# Side-chain edits in a minibinder against an Ancylostoma L-domain protein

The target was a receptor L-domain-containing protein from the hookworm Ancylostoma, possibly a single domain of it. Its site combined exposed strands with neighbouring helices and loops. All structures and binding outcomes here were computed, and none was measured in an assay.

Target sequence: MVRVQFCSVACGDRRTSSGYCHIIEGALVLNRDVDARNQDLLNLEELYGPLIMTNSEMETLPKMPRLWRIELTESSQYPVIDIRNNSNLKSIAELTHVENIVVGPGNRGVEIRDNPKLCIEAEYMYTKFVMQYAKHIRKCGAPTREVSNGYEGTNNSSYS

Starting binder (77 residues): MRIVIHESLSPDVRRAIVARLRALLRELGIRVGRVDLRIEERPDRYLVAARVRSRRGDPFIIFFSVTLEDVRRAARQ

Predicted starting complex, target first:
Amino acid sequence: MVRVQFCSVACGDRRTSSGYCHIIEGALVLNRDVDARNQDLLNLEELYGPLIMTNSEMETLPKMPRLWRIELTESSQYPVIDIRNNSNLKSIAELTHVENIVVGPGNRGVEIRDNPKLCIEAEYMYTKFVMQYAKHIRKCGAPTREVSNGYEGTNNSSYS
Amino acid sequence: MRIVIHESLSPDVRRAIVARLRALLRELGIRVGRVDLRIEERPDRYLVAARVRSRRGDPFIIFFSVTLEDVRRAARQ
Repeated sequence: MVRVQFCSVACGDRRTSSGYCHIIEGALVLNRDVDARNQDLLNLEELYGPLIMTNSEMETLPKMPRLWRIELTESSQYPVIDIRNNSNLKSIAELTHVENIVVGPGNRGVEIRDNPKLCIEAEYMYTKFVMQYAKHIRKCGAPTREVSNGYEGTNNSSYS
Repeated sequence: MRIVIHESLSPDVRRAIVARLRALLRELGIRVGRVDLRIEERPDRYLVAARVRSRRGDPFIIFFSVTLEDVRRAARQ
């Protein structure tokens, strides 16, 4: 019962063989109090649109264990991933397995910035995602020194 | 804005859900034509999935929740 209702809204009129939503066409917005057991998010494999989490109170991202591809080819006012101004966000571990990110011409790439409590756990430091998109984010346990941050940074300047 | 709710809900629960949705839409700066909501009740909260159609472009799929305490706070307002 629960699964069918959520899948229907997330996919619109799309039908799936399992009753779960595996593909979302549109912008995915994650906000506070998202249930970690959300069946659409647990089964989501591909997102055709931006992933947005801004001004959220969440400490972590919801579970999205099957999400491997995010594609933004249509013109968008949002970056493909927009994780910004989340005062309590401590981890982006749930994004580290998203290995296929496609950004069409003229669209902005991955933007993770202004998340004051965010750090990268040691086990994820050398994942493809972190190496490509999150090198500017400090390692967990490192001293906080006003070092570089998420200012459009693609620099590997954290640590000092 | 037109909001479609597929579930039968008490007025207090409905108000709390709509209030949080309006706040989220305001934060996102979205001009909304239609919103379809699906609500799942859990022991301590309501899980909400919202399909938000803007006037143009692809929809926004928004996941949030409203706790029973949120409902009580909204009822006191």

Binder strand 4 paired with the target backbone at Ala27, Val29 and Asn31, flanked by side chains from binder helix 1 and strands 2 and 3. Each variant was made from, and compared with, the best design so far, called the parent. Edited positions always belong to the binder.

## The pairing strand

The Phe63Val variant was predicted to be a much weaker binder than the parent. Phe63, in strand 4, had nestled among target Leu28, Val34, Asn38, Asp40 and Leu41. Valine lost these contacts and the backbone hydrogen bond to target Asn31, although binder Phe64 now touched that residue. It was probably too short to fill the largely hydrophobic pocket.

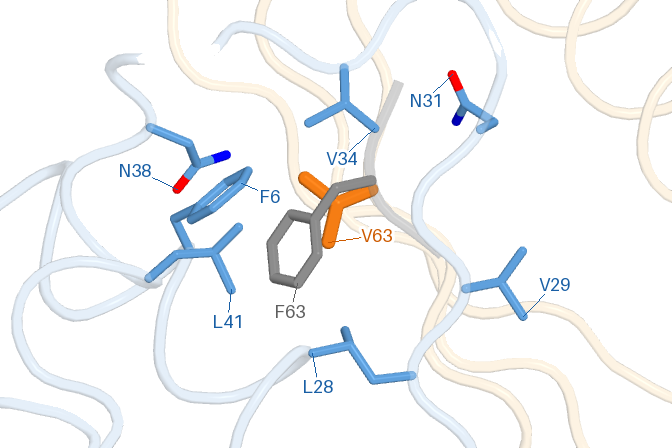
Phe63Val near target Leu28, Val34, Asn38 and Leu41, with the old side chain gray, the new one orange and target residues blue. These views use one predicted model apiece and draw its polar contacts as dashes; the discussion ignores those that don't recur across predictions.

Judged against the parent, Ile61Ala conferred diminished predicted binding. The strand 4 backbone bonds to target Ala27 and Val29 survived, but side-chain contacts moved from target Ala10 and Leu28 to Phe6 and Ile24. A methyl group presumably buried too little nonpolar surface.

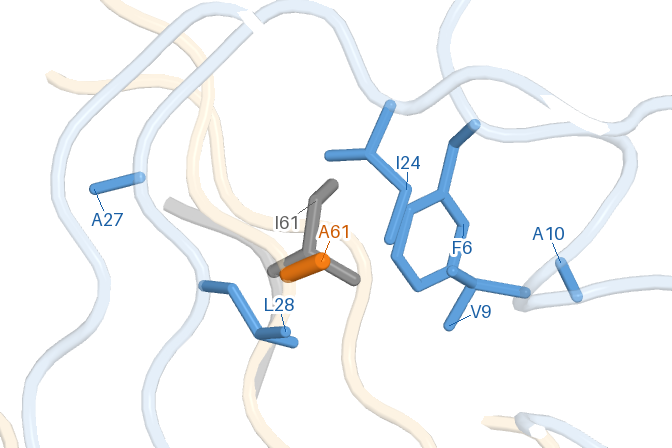
Ile61Ala among target Phe6, Ala10, Ile24 and Leu28.

Ser65Asn appeared strongly unfavorable to binding in the model. Ser65, further along strand 4, had rested against target Asp33 and hydrogen-bonded to its backbone. Asparagine kept that bond and added one between the backbones, but lost the close packing. These changes did not readily explain so large a penalty.

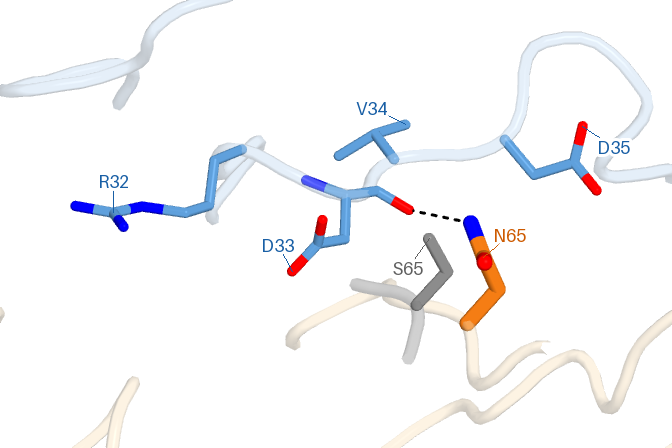
Ser65Asn beside target Arg32, Asp33, Val34 and Asp35.

## Strand 3

For Ala49Trp, the model expected binding to fall sharply. Ala49 had lain against target Phe6, whereas the variant could not be placed reliably on the target. The bulky indole may not have fitted the space occupied by a methyl group.

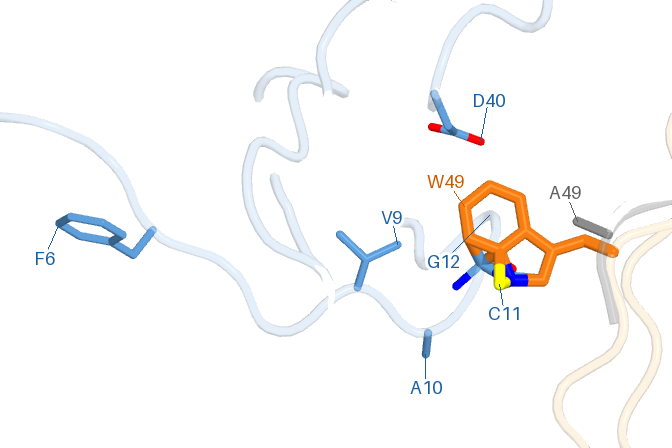
Ala49Trp near target Phe6, Val9 and Ala10.

Relative to the parent, Arg45Glu greatly weakened the predicted association. Arg45 had formed a salt bridge with target Asp35, despite lying near target Arg37. Glutamate made no lasting contact, and binder Leu47 also lost its hold on Asp35. Placing a negative charge near that aspartate likely turned attraction into repulsion.

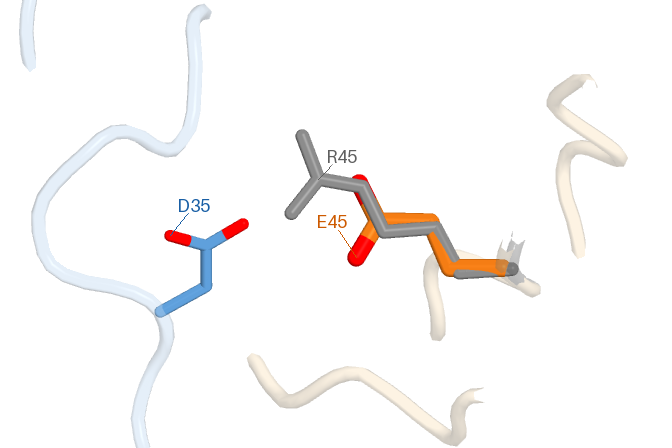
Arg45Glu and target Asp35, with the old binder laid onto the new pose.

## Strands 4 and 2

The Ile61Val variant was a weaker binder than the parent in the prediction. Valine preserved the backbone pairing but touched target Ile24 in place of Ala10 and Leu28. Like alanine, it seemed too short to reach Leu28.

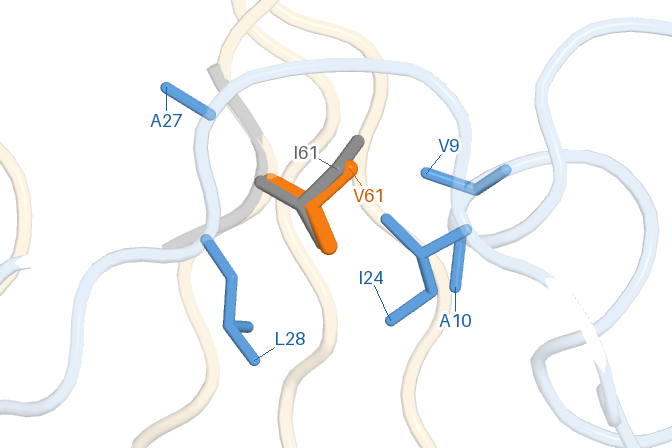
Ile61Val among target Ala10, Ile24 and Leu28.

Arg38Asn conferred greatly diminished binding in the model. In strand 2, Arg38 had hydrogen-bonded to target Gln5 and lain along Gln5 and Val9. Asparagine instead met target Arg3, Val4 and Phe6 without that bond, suggesting that arginine's reach mattered.

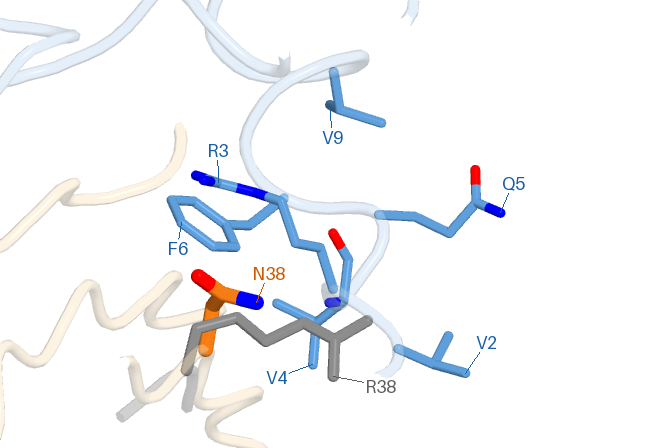
Arg38Asn near target Arg3, Val4, Gln5, Phe6 and Val9.

Ile62Tyr was computed to be highly unfavorable to binding. Both side chains touched target Val29 from strand 4, but with tyrosine, binder Leu24 lost target Asn31 and binder Leu28 lost target Val29. The larger ring may have pushed helix 1 away.

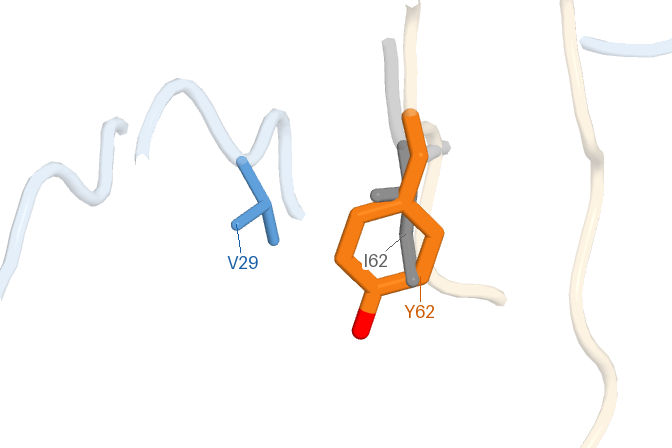
Ile62Tyr against target Val29.

For Pro59Tyr, binding was expected to drop steeply. At this end of strand 4, tyrosine kept proline's backbone bond to target Ala27 but gained no packing of its own, while binder Phe63 lost contact with target Asn38. The phenol apparently found no useful seat.

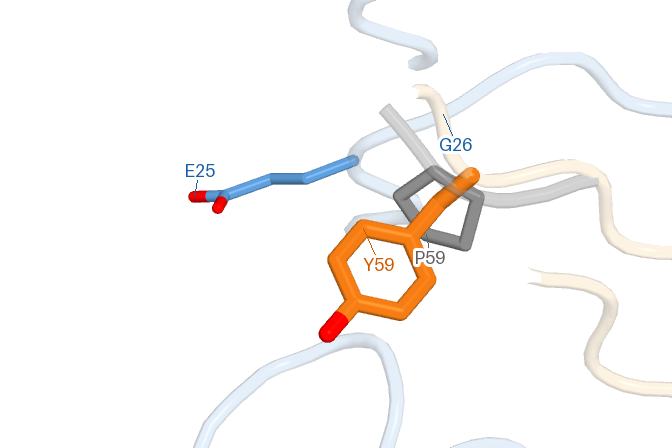
Pro59Tyr beside target Glu25 and Gly26.

Phe63Thr severely weakened the modelled association, and no dependable arrangement of the complex emerged. Threonine resembles valine in size and branching but is more polar. Together, the two variants suggested that the pocket by target Leu28 and Leu41 needed a large hydrophobic group.

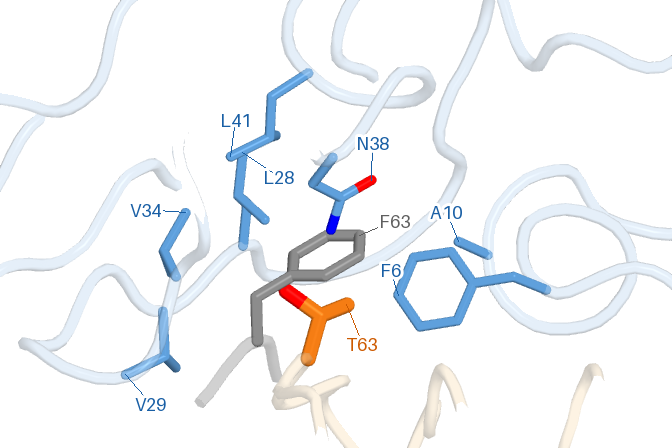
Phe63Thr near target Leu28, Val34, Asn38 and Leu41.

## Strand 3 and helix 1

The Val48Phe variant was predicted to bind far more weakly than the parent. Neither residue at this strand 3 position made persistent target contact, yet the binder moved. Its Leu24 left target Asn31 and its Ala49 left target Phe6, while its Arg38 and Pro59 reached target Ala10 and Gly26, respectively. The added bulk probably acted indirectly, through the binder's own packing.

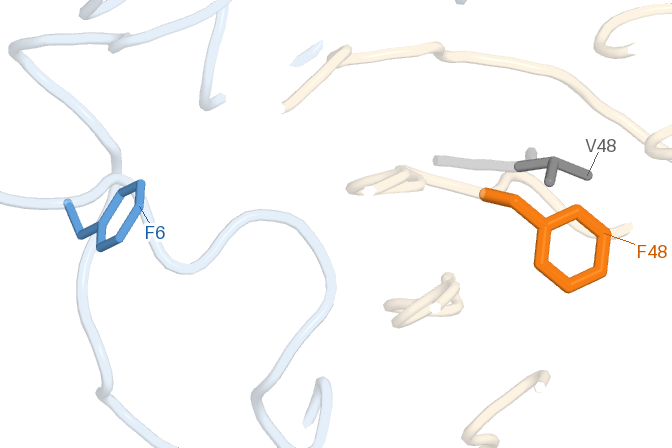
Val48Phe shown with target Phe6.

Judged against the parent, Leu24Gln conferred much poorer predicted binding. Leu24 had leaned from helix 1 onto target Asn31, and the variant's placement was uncertain. A polar amide may have disturbed the hydrophobic packing that positioned the helix.

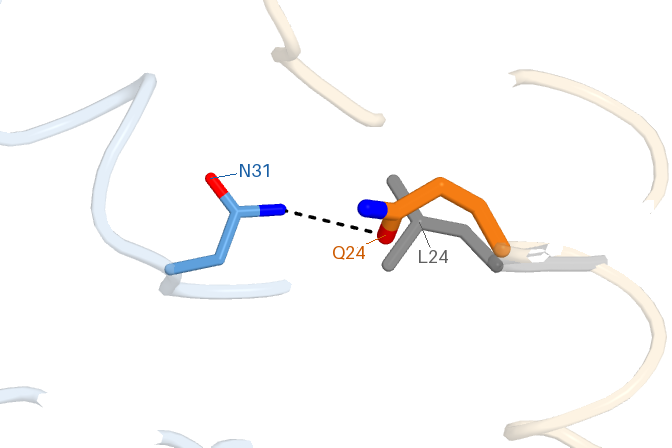
Leu24Gln beside target Asn31.

Arg51Leu seemed very unfavorable to binding in the model. From strand 3, Arg51 had lain against target Val9 and hydrogen-bonded to its backbone. Leucine, whose side chain cannot donate such a bond, touched target Phe6 in a repositioned complex. Losing the polar link plausibly contributed.

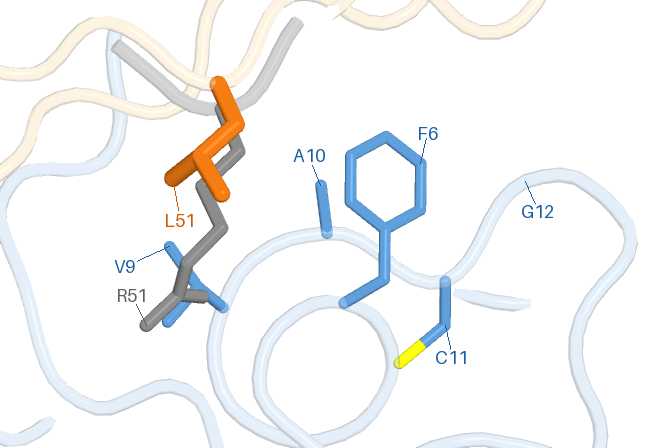
Arg51Leu near target Phe6, Val9 and Ala10.

## Along strand 4

For Pro59Phe, the model expected binding to rise, and this variant became the parent. Phenylalanine retained the backbone bond to target Ala27 and added packing against target Phe6 and Gly26. The binder settled differently, and its Ala49 lost target Phe6. The new nonpolar contact likely helped. Tyrosine had not achieved it, perhaps because its hydroxyl was poorly accommodated.

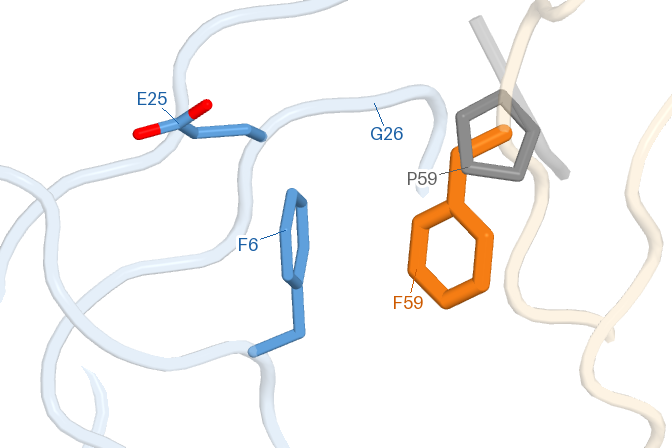
Pro59Phe near target Phe6, Glu25 and Gly26.

Relative to this new parent, Phe64Tyr weakened the predicted association. Phe64 now rested against target Asn31, whereas tyrosine only grazed target Asn31, Asp33 and Val34. The binder shifted, bringing its Ala49 and Phe63 onto target Phe6 but drawing its Phe59 off target Gly26. The hydroxyl may have unsettled the ring's fit.

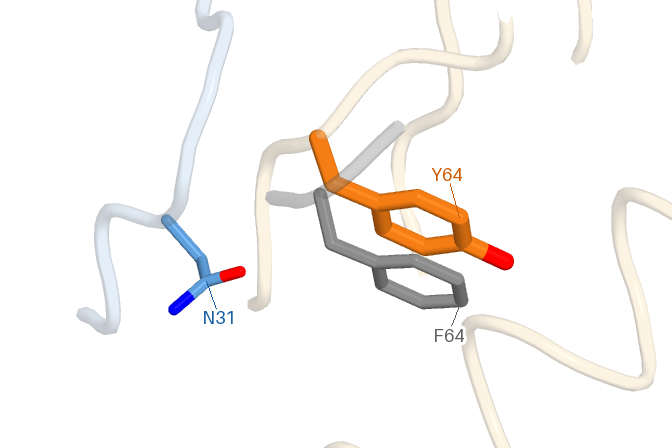
Phe64Tyr beside target Asn31.

The Ile61Glu variant was computed to be a far weaker binder than the parent. Ile61 by then sat among target Val9, Ile24 and Leu28, and with glutamate the model found no convincing docking. Burying a carboxylate in that hydrophobic patch would be costly.

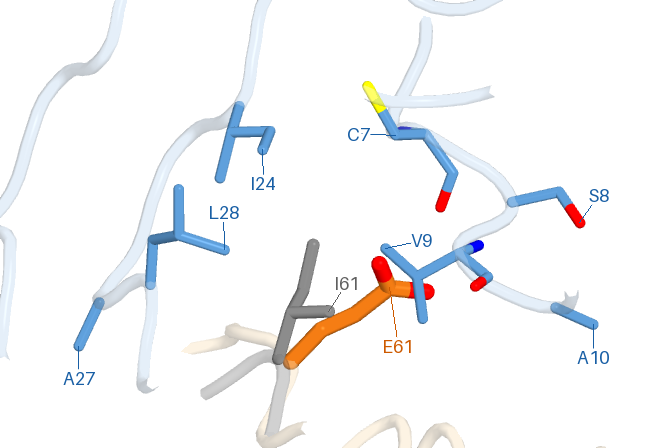
Ile61Glu near target Val9, Ile24 and Leu28, with the variant laid onto the earlier design's pose.

Judged against the parent, Ile61Leu conferred improved predicted binding and was kept. Leucine maintained the backbone pairing and the contact with target Leu28, though not those with target Val9 and Ile24. Elsewhere, binder Arg51 gained target Phe6 and binder Ser65 gained target Arg32. Moving the branch point outward may have seated the strand better while preserving the bulk that alanine and valine lacked.

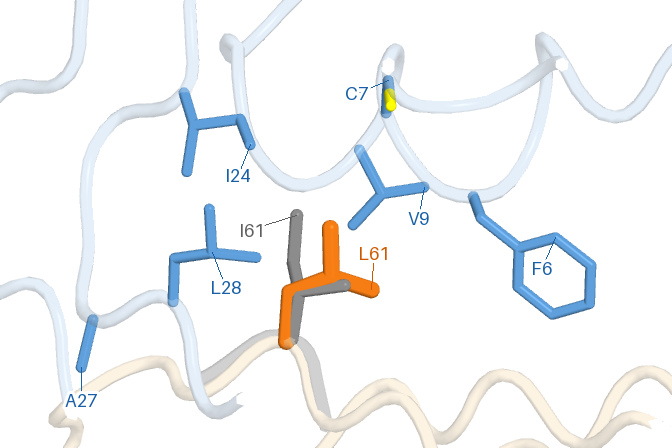
Ile61Leu among target Phe6, Val9, Ile24 and Leu28.

## The resulting complex

The best design carried Pro59Phe + Ile61Leu. It was predicted to bind much better than the starting design, with a confidently modelled interface.

Final binder: MRIVIHESLSPDVRRAIVARLRALLRELGIRVGRVDLRIEERPDRYLVAARVRSRRGDFFLIFFSVTLEDVRRAARQ

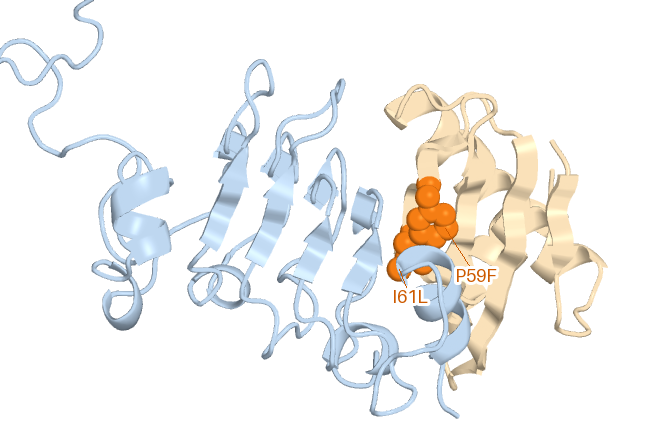
The whole final complex, with the target pale blue, the binder pale orange and the side chains that differ from the start as orange spheres.

## What the target wants from a binder

The predictions favored a strand paired with target Ala27, Val29 and Asn31 and lined with well-fitted hydrophobic side chains. Binder position 63 suited phenylalanine, reaching target Leu28, Leu30 and Leu41 in the final complex. Position 61 preferred leucine against target Leu28, position 59 phenylalanine over target Gly26, and position 62 isoleucine against target Val29.

Around that strand, the model favored keeping binder Leu24, Phe64 and the small Ser65, along with arginines at 38, 45 and 51. Those arginines were tested only in the starting design, and their original polar contacts were absent from the final complex. There, binder Glu40, Arg42 and Asp70 formed salt bridges with target Arg3, Asp35 and Arg32, respectively, although none was tested by an edit.

The predictions argued against shortening binder positions 61 or 63, putting acids at 45 or 61, adding a polar amide at 24, and crowding 48 or 49 with aromatic rings. Tyrosine was disfavored at 59, 62 and 64, even where phenylalanine fitted.